How does a small helical protein grip a surface made mostly of loops? The site on this target, Phage-Associated Protein, mixes charged side chains and exposed backbone with scattered nonpolar groups. A binder has to cover the greasy parts without stranding the polar ones.

Target sequence: MNQLVSAVEVAKLLLSYDPEREYFSDNKLISVEEDEVEPTQGNFRINKMLHICQMLHYAKYREPLFFEDLRAYKRGAIVYPIYKGFFNLYRQMLKPEEIQLNPKKKSFISKIYHYFKNYQNEQLEIFSHDDISWKQTWQRENDDDRMIINEENKKFYRDLLSHIVREVEFYQDAPIMNIN

Starting minibinder: DDDDDDEEEIYEILQDDSLSPEAKVLFILRVFVRMLFRKIFKILKKLFKQVKDDDDMSDEEKKEMKAKIKELMKESEKIENKLQVALLKAAHQ

In silico complex, binder last:
Amino acid sequence: MNQLVSAVEVAKLLLSYDPEREYFSDNKLISVEEDEVEPTQGNFRINKMLHICQMLHYAKYREPLFFEDLRAYKRGAIVYPIYKGFFNLYRQMLKPEEIQLNPKKKSFISKIYHYFKNYQNEQLEIFSHDDISWKQTWQRENDDDRMIINEENKKFYRDLLSHIVREVEFYQDAPIMNIN
Amino acid sequence: DDDDDDEEEIYEILQDDSLSPEAKVLFILRVFVRMLFRKIFKILKKLFKQVKDDDDMSDEEKKEMKAKIKELMKESEKIENKLQVALLKAAHQ
């Protein structure tokens, strides 16, 4: 029924929607107001998208989308193999039809990408920090950054993210969303 | 640290048997472009701090100069991305 996929395939699909790399750019940018070195825009954004995909998959289906662990970094959750190997995926320039994921998973991931690509990086970071699993991991007093998804976390996703799942599912590529 | 990440990426490119020698050169050039723009951003960050700390400028002058420096940073980011994509497309030919 549910077949766990690799976050690598999810990342390949996400990148395939951005063939000009305008969203998942390989630019490394240090903010004028921050002292810390940041990953590239694309590496940051793809890891936030992966985190969102996993959270919303738990919210909708009560199970993970991909089998790789999330890790709690300062600016939110990451998937370490994707974080470390971003350039190897970035350079491949694959088309969506070349990605080996079933149509339901592609539709799920596509809707998330098109909904959340309009978010600013700061909003993506807030979404990642709001995950109770991220908060629990970040507050640990050891070096273990692996995020554990227990039954409390799964309940959190269902209870608080289901409305977002519905918004994502019914989202159309409208030119501009009104902010009221 | 950034230098260690760049060195690691260069080694990974060199060791990637799926890349032609020509593609390897182009991908390594992309790392050098990133290093160059990192220096540019450090300069813009230093200028931003100098404006912030300038005792002779009014608050309005500081606000305008800070906004201009932020705009220059965004334009530099766009230029880097266009160059990076052009190099990537050349590597695929």

All structures and binding outcomes here are model predictions, not assay measurements. Each mutant is built on and compared with the template, the best design so far. Substitutions are always in the 93-residue binder.

## Charge at position 77

What does E77K do? Computed binding goes down sharply. Binder E77, in helix 3, makes a backbone hydrogen bond to target N27, while the lysine mutant has no reliable pose. The charge reversal may be responsible, though that hydrogen bond does not explain why.

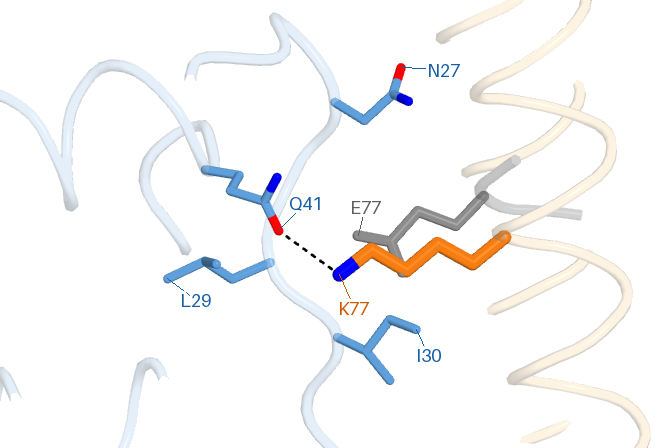
E77K near target N27, L29 and I30, with the old side chain gray, the new one orange and target residues blue. Throughout, dashed lines are the polar contacts of just the one model drawn; only those that persist from model to model count as bonds in the text.

## The N-terminal aspartates

How does D2V+D5N fare? It underperforms in silico, and its placement is uncertain. In helix 1, binder D2 forms a salt bridge with target K28, while D5 has no lasting partner. Both replacements are neutral, so losing that charge pair is a plausible cost.

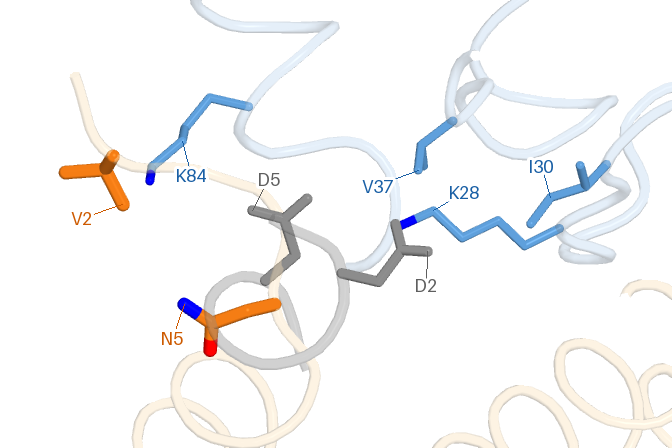
D2V+D5N laid onto the template's pose, near target K28, I30, V37 and K84.

## Across helices 1 and 3

What about E9D+M73L+E77L? This mutant is far inferior by the score. In the template, binder E9 rests on target F87, M73 on target V32, and E77 bonds to target N27. The model cannot place the mutant with confidence, and no single substitution can be blamed.

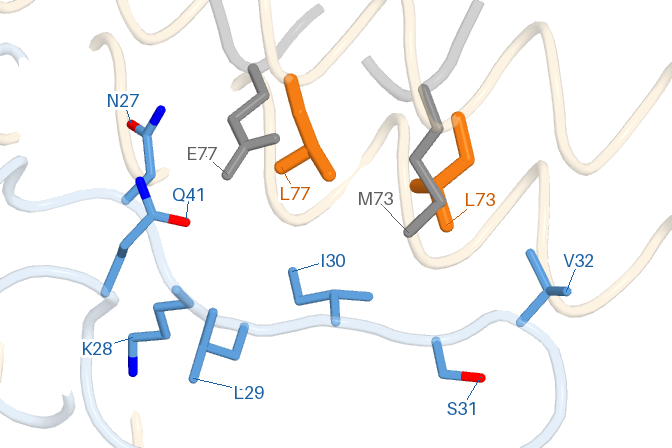
M73L+E77L beside target residues N27 through V32.

## Tryptophan at position 88

What happens with L88W? The modelled interface deteriorates badly, leaving no dependable pose. Binder L88, in helix 3, nestles against target Y90, R91 and M93. Tryptophan's rigid double ring is probably too bulky for that space.

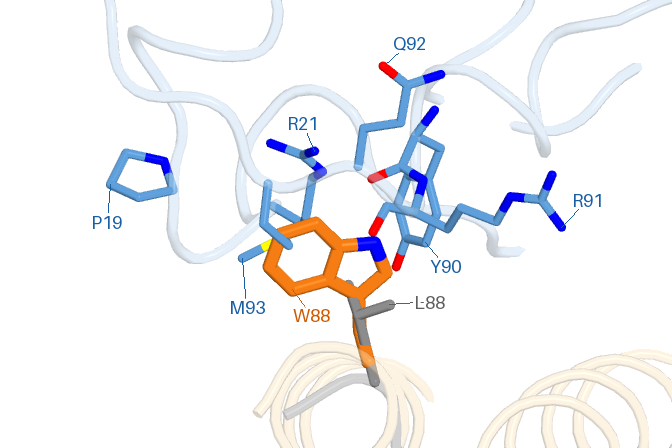
L88W laid onto the template's pose, near target Y90, R91 and M93.

## Nonpolar residues along helix 3

How does M73I+V85L+L88V compare? It outperforms in silico and becomes the template. Binder position 73 shifts from target V32 to I30. The longer L85 keeps target E20 and adds R21 and M93, while the smaller V88 trades target Y90 for F87, retaining R91 and M93. Binder E77 also gains a hydrogen bond to the target's I30 backbone. Redistributing nonpolar bulk seems to improve the fit, but the credit belongs to the set.

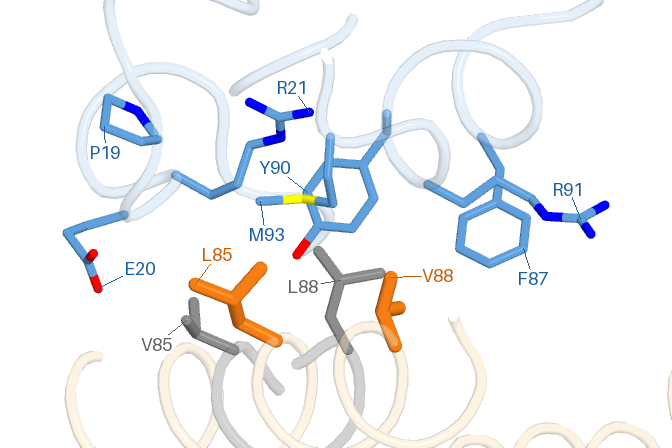
V85L+L88V among target E20, R21, F87, R91 and M93.

## Asparagine at position 92

What does H92N bring? The mutant is predicted to bind more tightly, and N92 is carried forward. In the template, binder H92 only leans on target Q92. Asparagine instead hydrogen-bonds to the target's R91 backbone, a contact histidine made in the starting design. The compact amide appears better placed to make it now.

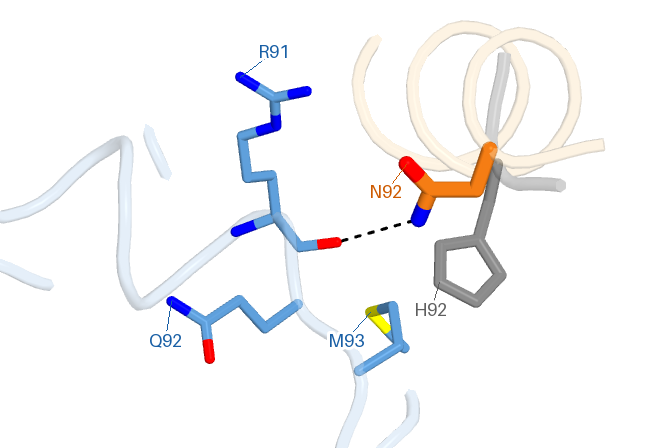
H92N beside target R91, Q92 and M93.

## Positions 9 and 84

Where does E9D+Q84V lead? Computed binding goes up, and both substitutions join the template. Binder Q84 only grazes target N27 and Y90, whereas V84 sits against D26 and Y90, offering the aromatic ring a nonpolar partner. Elsewhere, binder D16 regains a salt bridge with target R91, and K45 meets target I30. Position 9 has no steady contact before or after, so valine is the likelier contributor, though it is not tested alone.

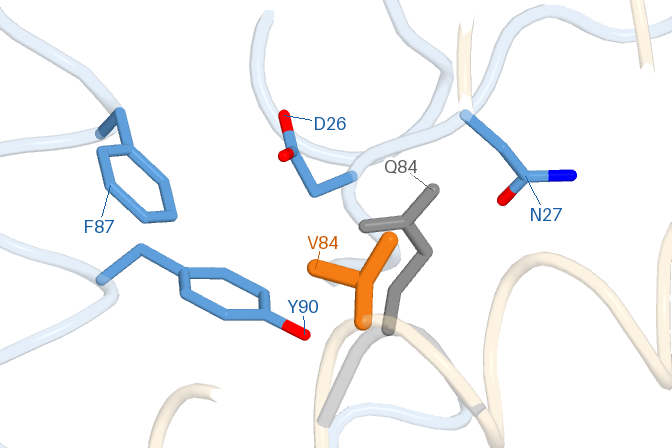
Q84V near target D26, N27 and Y90.

## Positions 34 and 77

Does R34M+E77L change the picture? It is inferior by the score. Binder R34, in helix 2, has no regular partner, and methionine just brushes target D26. Binder E77 lies against target L29 and hydrogen-bonds to the I30 backbone. Leucine touches target N27 and I30, with a backbone bond to N27, but its side chain cannot accept a hydrogen bond, which may matter. Binder K45 also slips off target I30.

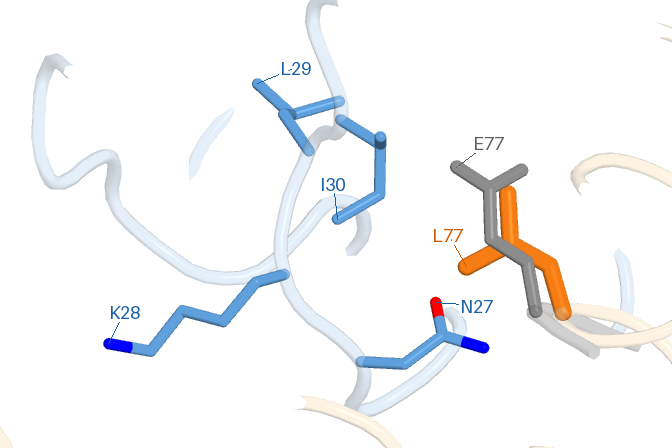
E77L beside target N27, K28, L29 and I30.

## Positions 34, 56 and 74

What is the effect of R34M+D56S+K74E? The mutant underperforms by a wide margin in silico. None of the original residues steadily touches the target. Binder M34 again skims target D26, and V84 loses its contact there. These contacts hardly explain so large a drop; making the binder more negative near an acidic site is one possible cause.

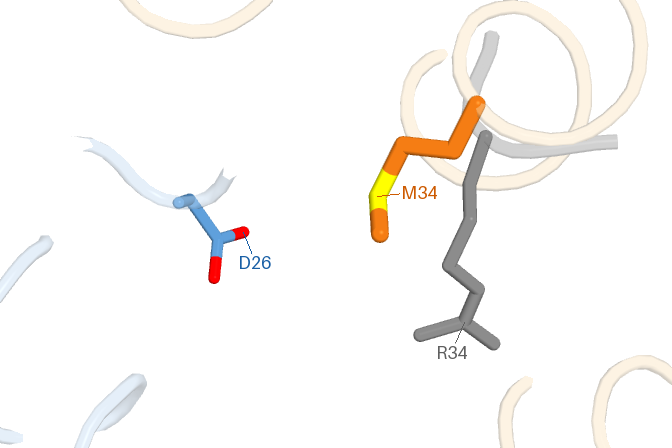
R34M near target D26.

## Positions 48 and 80

How does F48L+E80M perform? The modelled interface deteriorates. Binder F48, in helix 2, covers target V32, which the smaller leucine no longer reaches. Position 80 touches target N27 either way. New contacts form with target K28 and E20, but binder I73 and E77 let go of target I30, and K45 loses its bond to the target's E34 backbone. The ring may help hold this loop in place.

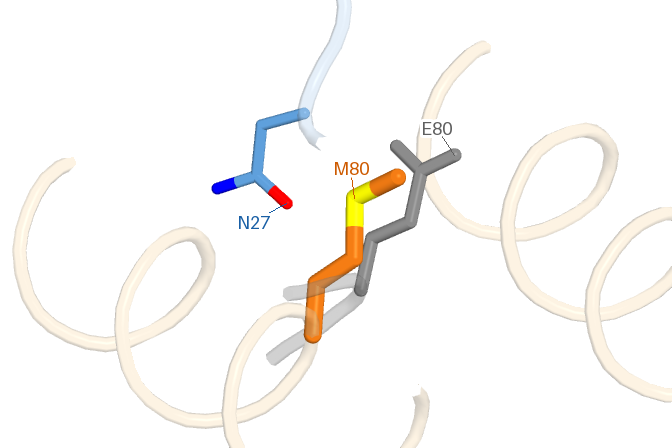
E80M beside target N27.

## Positions 30 and 88

What comes of R30W+V88D? It is predicted to bind much more weakly, with no trustworthy pose. Binder R30, in helix 2, pairs with target D26 and lies on F87, while V88 sits among target F87, Y90, R91 and M93. Tryptophan cannot form the salt bridge, and aspartate brings charge into a largely nonpolar contact. Either could be costly.

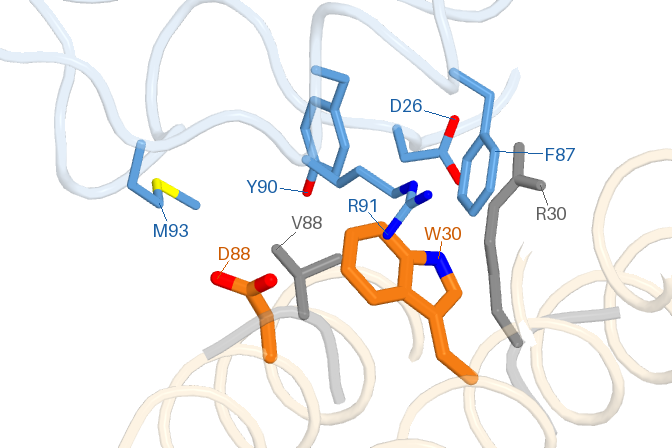
R30W+V88D near target D26, F87, Y90, R91 and M93.

## Positions 77 and 92

And E77Y+N92K? Computed binding goes down steeply. Binder Y77 spreads over target K28, I30 and S31, bonding to the backbone of S31 instead of I30, and binder I73 loses target I30. Binder K92 rests on target M93, without asparagine's bond to the R91 backbone. The new contacts apparently do not repay the old ones.

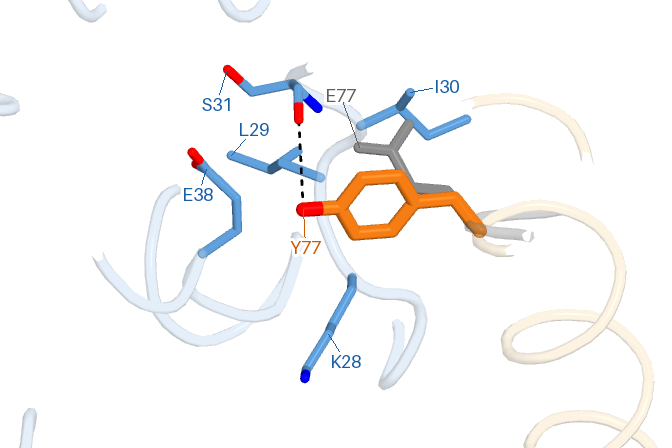
E77Y near target K28, I30 and S31, with the old binder laid onto the new pose.

## Glutamine at position 30

What does R30Q do by itself? It is far inferior by the score. Binder Q30 still touches target F87, but the salt bridge to target D26 becomes a neutral hydrogen bond. Helix 1 picks up target K84 and F87, while binder F27 loses target F87, and K45 and E77 lose target I30. Arginine's charge and reach seem to steady the whole arrangement.

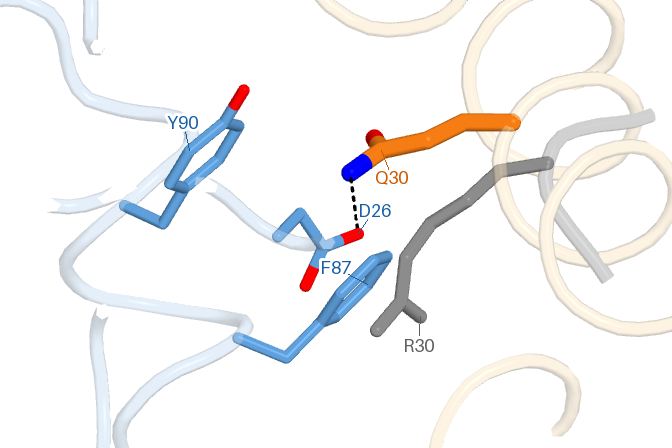
R30Q beside target D26, F87 and Y90.

## Positions 81 and 92

How does N81Q+N92M turn out? The modelled interface deteriorates greatly. Binder Q81 preserves asparagine's bond to the target's R21 backbone and its contact with S25, and adds target E22. Binder M92 touches target R91 but no longer hydrogen-bonds to it. That loss is the more visible suspect, although the longer glutamine may contribute.

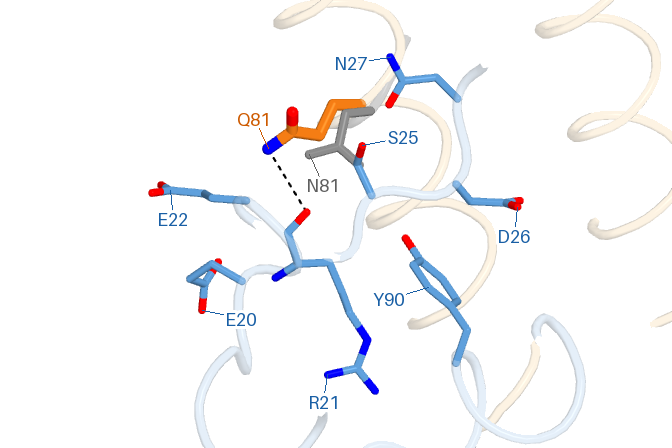
N81Q near target R21, E22 and S25.

## Valine at position 27

What follows from F27V? The mutant is predicted to bind more weakly. Binder F27, in helix 2, spans target F87 and R91, while valine reaches only F87. A broad aromatic face probably suits this spot because it can meet both a ring and an arginine.

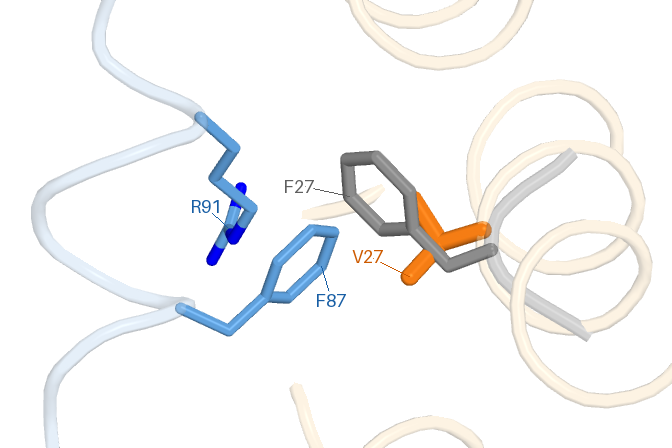
F27V beside target F87 and R91.

## What this target wants

The best design carries E9D+M73I+Q84V+V85L+L88V+H92N. It far outperforms the starting design in silico, with a confidently modelled interface.

Final sequence: DDDDDDEEDIYEILQDDSLSPEAKVLFILRVFVRMLFRKIFKILKKLFKQVKDDDDMSDEEKKEMKAKIKELIKESEKIENKLVLALVKAANQ

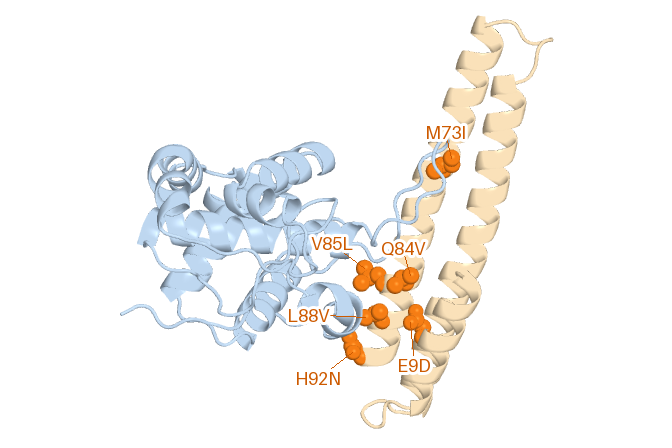
The final complex, with the target pale blue, the binder pale orange and side chains that differ from the start as orange spheres.

Around target F87, Y90, R91 and M93, the predictions favor an aromatic ring at binder position 27 and modest aliphatic side chains at 84, 85 and 88. Along the target's I30 and V32, they favor binder I73 and F48, supported by F41 and K45.

Polar partners complete the modelled interface. Binder R30 pairs with target D26, while E77, N81 and N92 hydrogen-bond to the target backbone at I30, R21 and R91. Further salt bridges link binder D16, K45, K52 and K89 to target R91, D35, E33 and E20, respectively, though these are never substituted.

The clearest warnings come from single substitutions: the predictions disfavor lysine at binder position 77, tryptophan at 88, glutamine at 30 and valine at 27. Combined mutants also caution against other replacements for E77, long side chains at 92, charge at 88 and a smaller residue at 48. Overall, the predictions favor close-fitting nonpolar groups beside polar ones that satisfy the target's charges and exposed backbone.